Interviewer: The target is mitochondrial acyl carrier protein from Saccharomyces cerevisiae.

Target sequence: SANLSKDQVSQRVIDVIKAFDKNSPNIANKQISSDTQFHKDLGLDSLDTVELLVAIEEEFDIEIPDKVADELRSVGETVDYIASNPDAN

Starting nanobody, numbered sequentially: QLQLQESGPGLVKPSETLSLTCTVSGGTVVQSKRIFSWIRQPPGKGLEWIGHIDHSGSTNYNPSLKNRVTISVDTSKNQFSLKLSSVTAADTAVYYCARGVLVTGWILSRGQGTLVTVSS

Designer: Every structure and outcome here is a computed prediction, with nothing measured at the bench.

Interviewer: What would you expect K33V and R34H to do to binding strength?

Designer: Probably weaken it. In the nanobody's CDR1, Lys33 forms salt bridges with target Glu57 and Asp66, and Arg34 with Glu57 and Glu58. Valine and mostly neutral histidine likely suit this acidic patch poorly, and no reliable pose emerges.

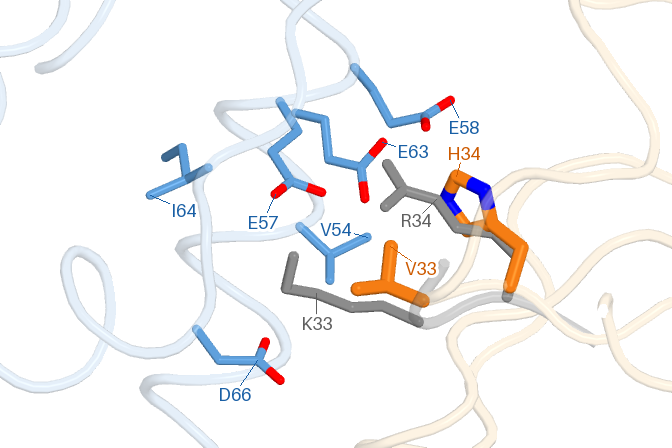
K33V and R34H on the parent's pose, old side chains gray and new orange, with target residues including Glu57, Glu58 and Asp66 blue. In every panel, a dashed line is a polar contact in that particular model; some don't hold up in repeat predictions, and the text doesn't count them.

Interviewer: Do S32R and R99Y push affinity up or down?

Designer: Down, as modelled. Binder Ser32 hydrogen-bonds to target Glu63, while CDR3's Arg99 pairs with target Glu58. The variant's placement is uncertain, but tyrosine cannot supply that salt bridge.

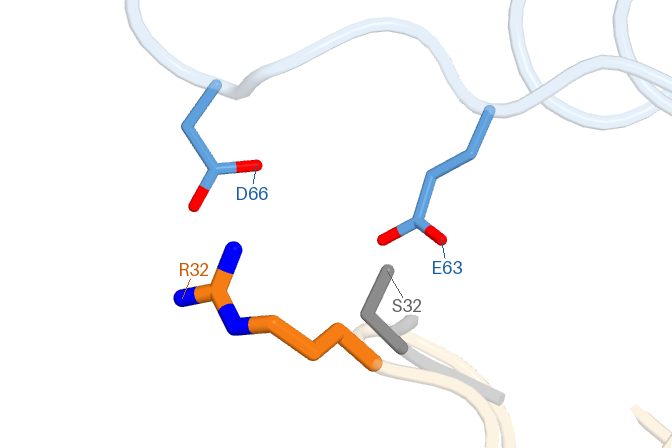
S32R on the parent's pose, near target Glu63 and Asp66.

Interviewer: How would you describe the impact of R34A and W106Q on binding?

Designer: Negative, most likely. Alanine removes Arg34's charge, and glutamine replaces a CDR3 ring resting against target Phe20, Glu51 and Ala55. Either loss could explain why no clear pose remains.

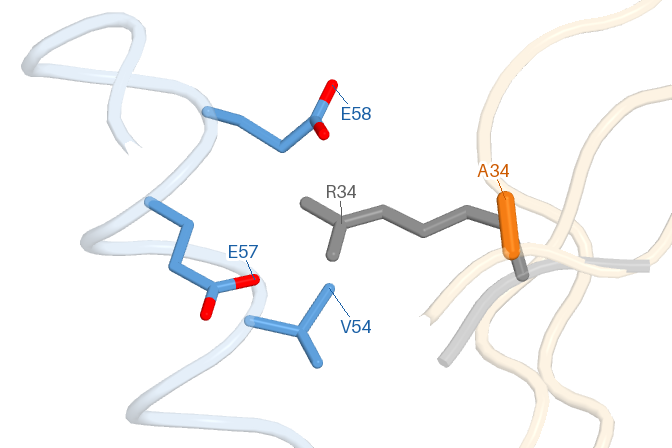
R34A on the parent's pose, near target Val54, Glu57 and Glu58.

Interviewer: What should R34W and L108N do to binding?

Designer: Probably weaken it. Tryptophan offers the target's glutamates bulk without charge, and polar asparagine replaces a CDR3 leucine lying against target Val54 and Glu58. Their new contacts are unresolved.

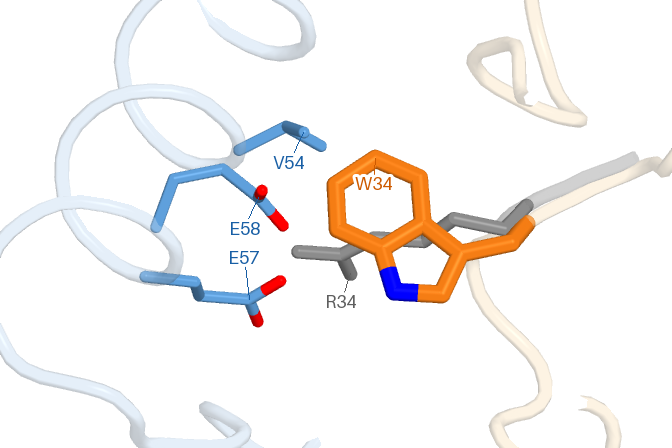
R34W on the parent's pose, near target Val54, Glu57 and Glu58.

Interviewer: Which way do K33Y and R34N move affinity?

Designer: Down, in the prediction, with no dependable pose. Both newcomers can hydrogen-bond, but polarity alone seems a poor substitute for two positive charges facing the target's acids.

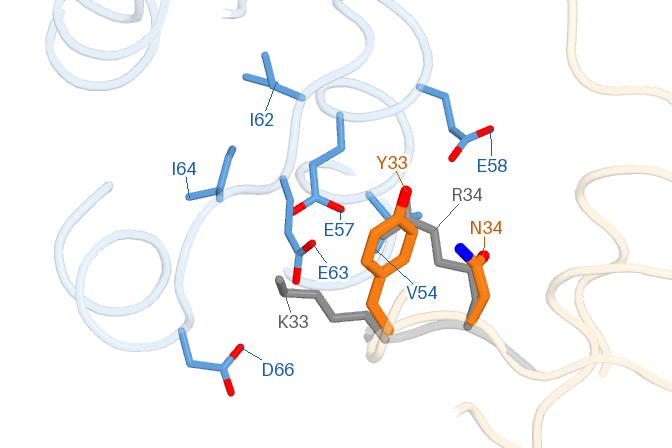
K33Y and R34N on the parent's pose, near target Glu57, Glu58 and Asp66.

Interviewer: What is the impact of R99M and L108T?

Designer: Negative, most likely. Both original residues touch target Glu58. Methionine lacks arginine's charge and threonine has less greasy surface than leucine, though where they settle is unclear. The starting design remains the parent.

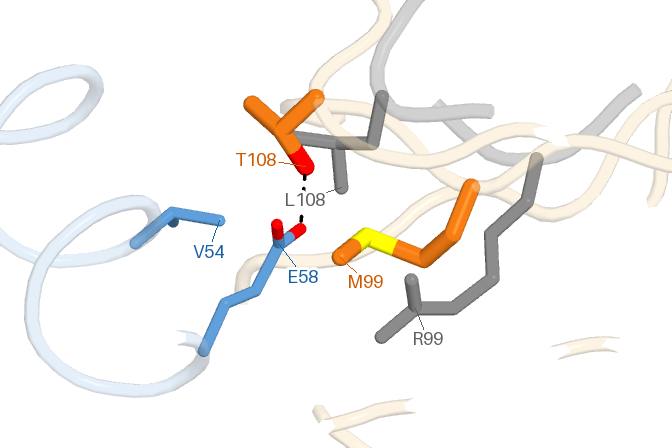
L108T and R99M beside target Val54 and Glu58.

Interviewer: What do you expect Q31R and W106Y to do to binding?

Designer: Probably strengthen it. Binder Gln31 only grazes target Glu58, whereas arginine reaches a target loop, engaging Asp61's charge and backbone and resting on Ile62. Binder Tyr106 keeps target Phe20 and Glu51, trades Ala55 for Lys22, and hydrogen-bonds to Asp21. Either swap could be responsible, and both carry forward.

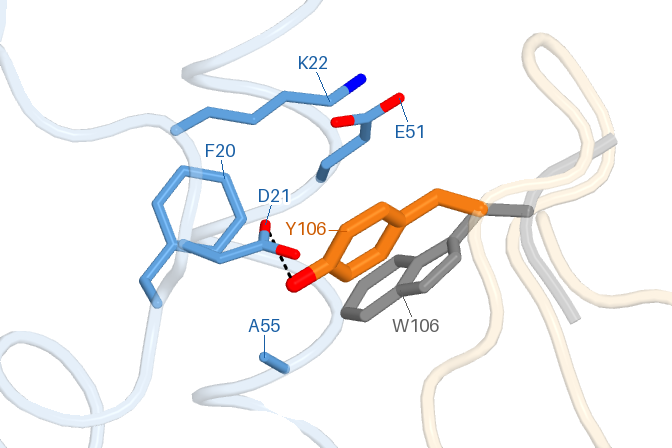
W106Y beside target Phe20, Asp21, Lys22 and Glu51.

Interviewer: Do R34I and Y106D raise or lower affinity?

Designer: Lower it sharply, by prediction. Isoleucine cannot make Arg34's salt bridges, and aspartate replaces a ring with negative charge near target Asp21 and Glu51, plausibly repelling them. No convincing pose results.

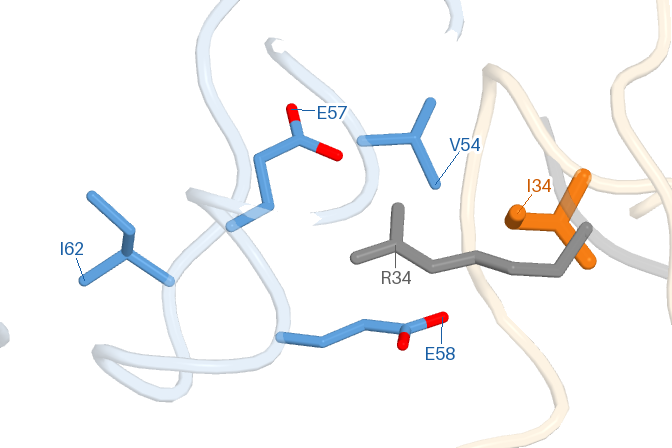
R34I beside target Val54, Glu57 and Glu58.

Interviewer: How would you rate the effect of V103T and Y106H?

Designer: Negative, most likely. Binder Val103 merely brushes target Leu47, so I suspect the smaller ring at 106 fails to reproduce tyrosine's contacts. But the pose is uncertain, and neither swap is isolated.

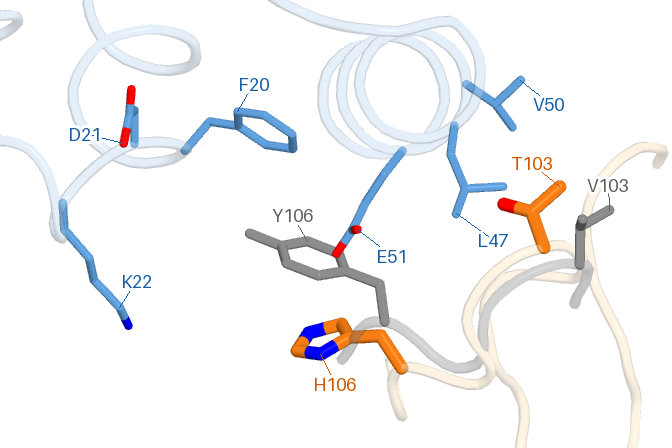
Y106H and V103T beside target Phe20, Leu47 and Glu51.

Interviewer: What would T104S and Y106R do to binding strength?

Designer: Probably strengthen it greatly. In CDR3, Ser104 retains threonine's contacts with target Leu47 and Glu51. Binder Arg106 gives up target Asp21 and Lys22 but stays against Phe20 and adds a salt bridge to Glu51, which may help. CDR1 also gains contacts with target Asp61 and Glu63. This becomes the parent.

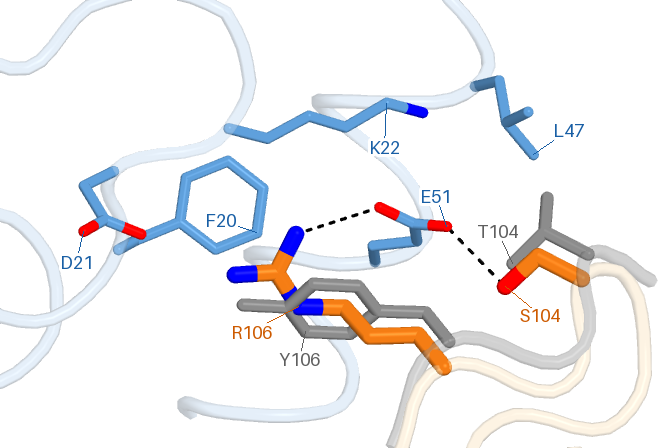
Y106R and T104S beside target Phe20, Leu47 and Glu51.

Interviewer: Do G27L and R34K send affinity up or down?

Designer: Far down, as computed. In CDR1, Leu27 gains packing against target Glu58 and Asp61. Binder Lys34 still pairs with target Glu57, but loses the Glu58 salt bridge and the hydrogen bond to Ile62's backbone. Arginine's branched tip may serve more partners than lysine's single amine can, although leucine could share the blame.

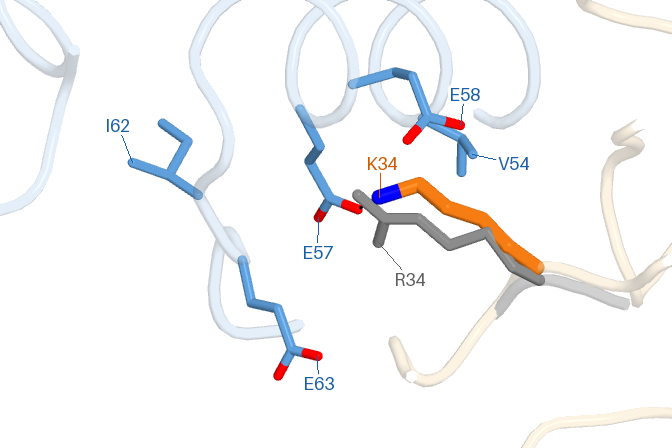
R34K beside target Glu57, Glu58 and Ile62.

Interviewer: What impact do F36G and R106Y have on binding?

Designer: Strongly positive, most likely. Binder position 36 has no stable target contact before or after, and Tyr106 regains target Lys22 while surrendering the Glu51 salt bridge. These contacts don't explain the gain. Glycine might let the binder's loops settle differently, but that is conjecture. Both swaps enter the parent.

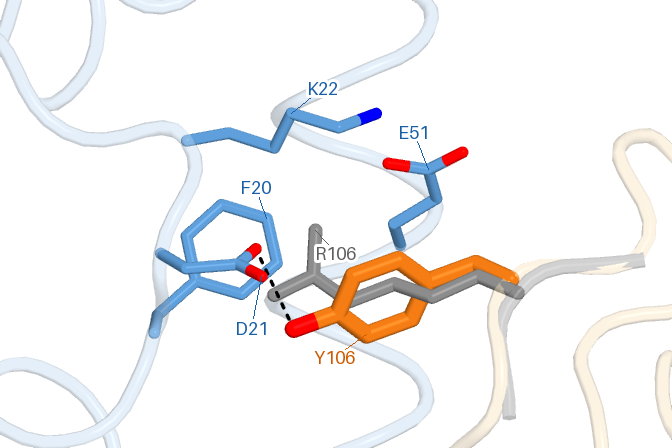
R106Y beside target Phe20, Lys22 and Glu51.

Interviewer: What might S32Y and Y106E do to binding?

Designer: Probably weaken it greatly, leaving no trustworthy pose. Binder Ser32 bonds through its backbone to target Glu63, which a bulky ring might disturb. Glutamate at 106, like aspartate earlier, would bring an acid close to target Glu51.

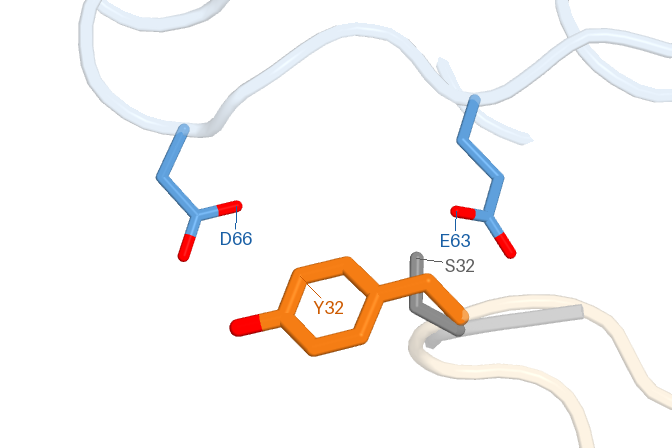
S32Y on the parent's pose, near target Glu63 and Asp66.

Interviewer: Which direction does affinity take with Y106R and L108N?

Designer: Steeply down, according to the prediction, and the placement is unresolved. Asparagine likely gives up binder Leu108's packing against target Ala55 and Glu58. Arg106 appears in an earlier parent, but may behave differently alongside Gly36.

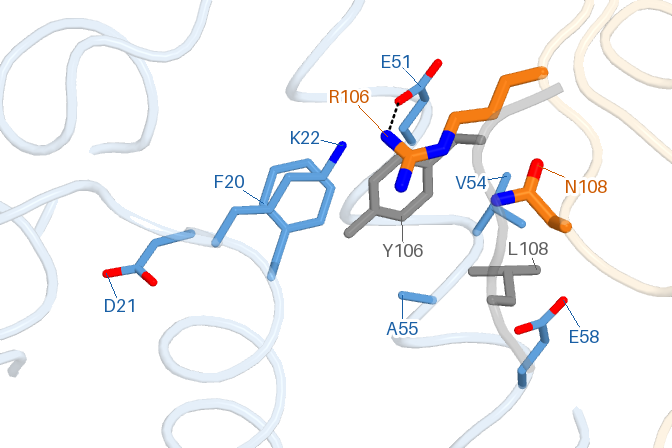
Y106R and L108N beside target Phe20, Glu51, Ala55 and Glu58.

Interviewer: How would you describe the effect of R99N and Y106N?

Designer: Strongly negative, most likely. Binder Asn99 makes just a hydrogen bond to target Glu58 in place of a salt bridge, and Asn106 exchanges aromatic packing for a hydrogen bond to target Glu51. Binder Arg34 also loses both salt bridges, suggesting the disruption spreads.

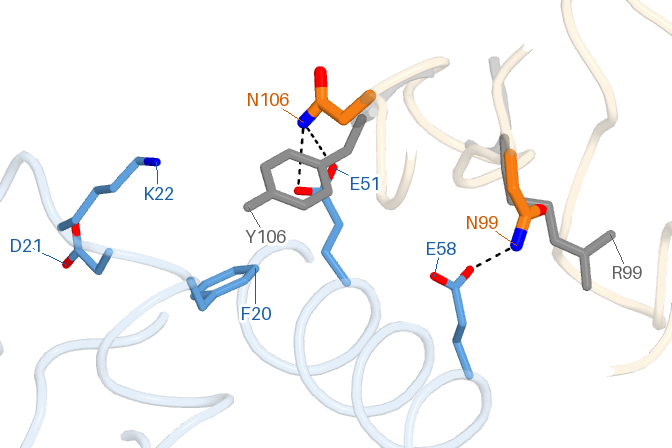
Y106N and R99N beside target Phe20, Glu51 and Glu58.

Interviewer: What would you expect R34Q and Y106R to do to binding?

Designer: Probably weaken it greatly. Binder Arg106 pairs with target Glu51 and bonds to Phe20's backbone, but binder Gln34 only skims target Val54, Glu57 and Glu58. A salt bridge elsewhere apparently cannot replace Arg34's network.

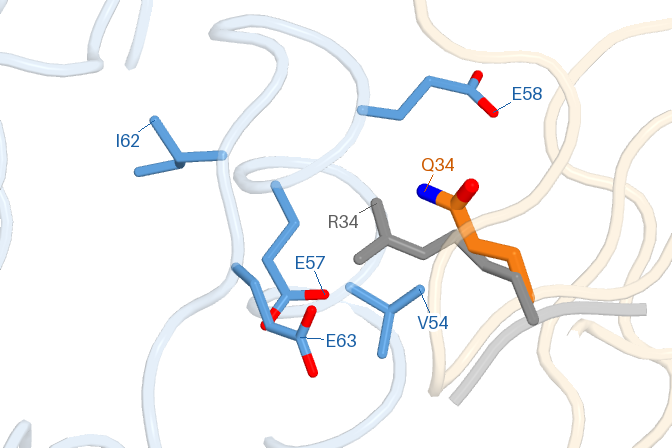
R34Q beside target Val54, Glu57, Glu58 and Ile62.

Interviewer: Do K33H and Y106W push affinity up or down?

Designer: Far down, as modelled, with no settled pose. Histidine probably lacks the reach and charge that link binder Lys33 to target Glu57, Asp66 and the Ile64 backbone. Tryptophan fits at 106 in the starting design, so I suspect K33H more.

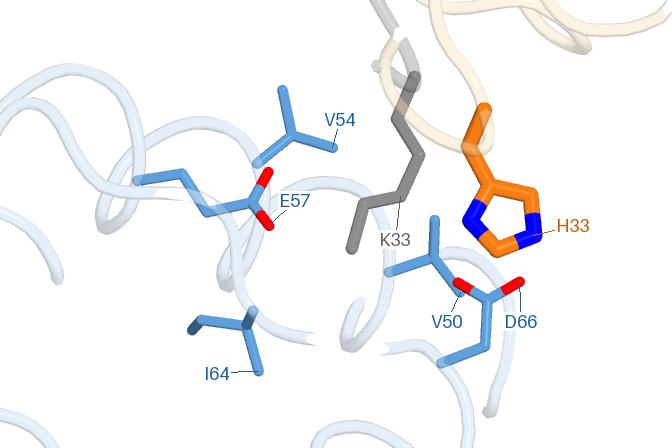
K33H on the parent's pose, near target Glu57, Ile64 and Asp66.

Interviewer: Which variant ranks highest overall?

Designer: The one carrying Q31R, F36G, T104S and W106Y relative to the start. It has a confidently modelled interface and is predicted to bind far better.

Its sequence: QLQLQESGPGLVKPSETLSLTCTVSGGTVVRSKRIGSWIRQPPGKGLEWIGHIDHSGSTNYNPSLKNRVTISVDTSKNQFSLKLSSVTAADTAVYYCARGVLVSGYILSRGQGTLVTVSS

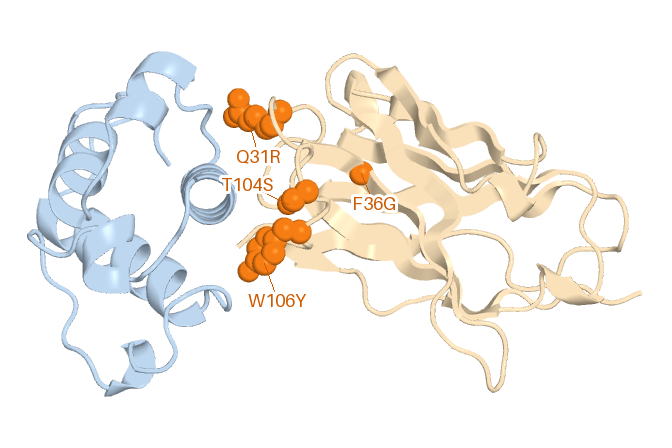
The final complex, target pale blue and binder pale orange, with side chains that differ from the start as orange spheres.

Interviewer: What does this target want from a binder?

Designer: The predictions favor long, positive side chains facing its acidic helix and loop: binder Arg31 for target Asp61, Lys33 for Glu57 and Asp66, Arg34 for Glu57 and Glu58, and Arg99 for Glu58. The three in CDR1 also hydrogen-bond to the target's backbone.

In CDR3, they favor hydrophobic Val101 and Leu108 against the helix around target Val54 and Ala55, and a small hydroxyl side chain at 104 for target Glu51. Binder position 106 does best with tyrosine or, in some settings, arginine against target Phe20. Binder Gly36 accompanies the best result for unclear reasons.

Because the swaps come in pairs, individual roles are inferred. Still, the predictions argue against acids or smaller polar residues at binder position 106, polar residues at 108, removing the charge at 33 or 99, and replacing Arg34, even with lysine.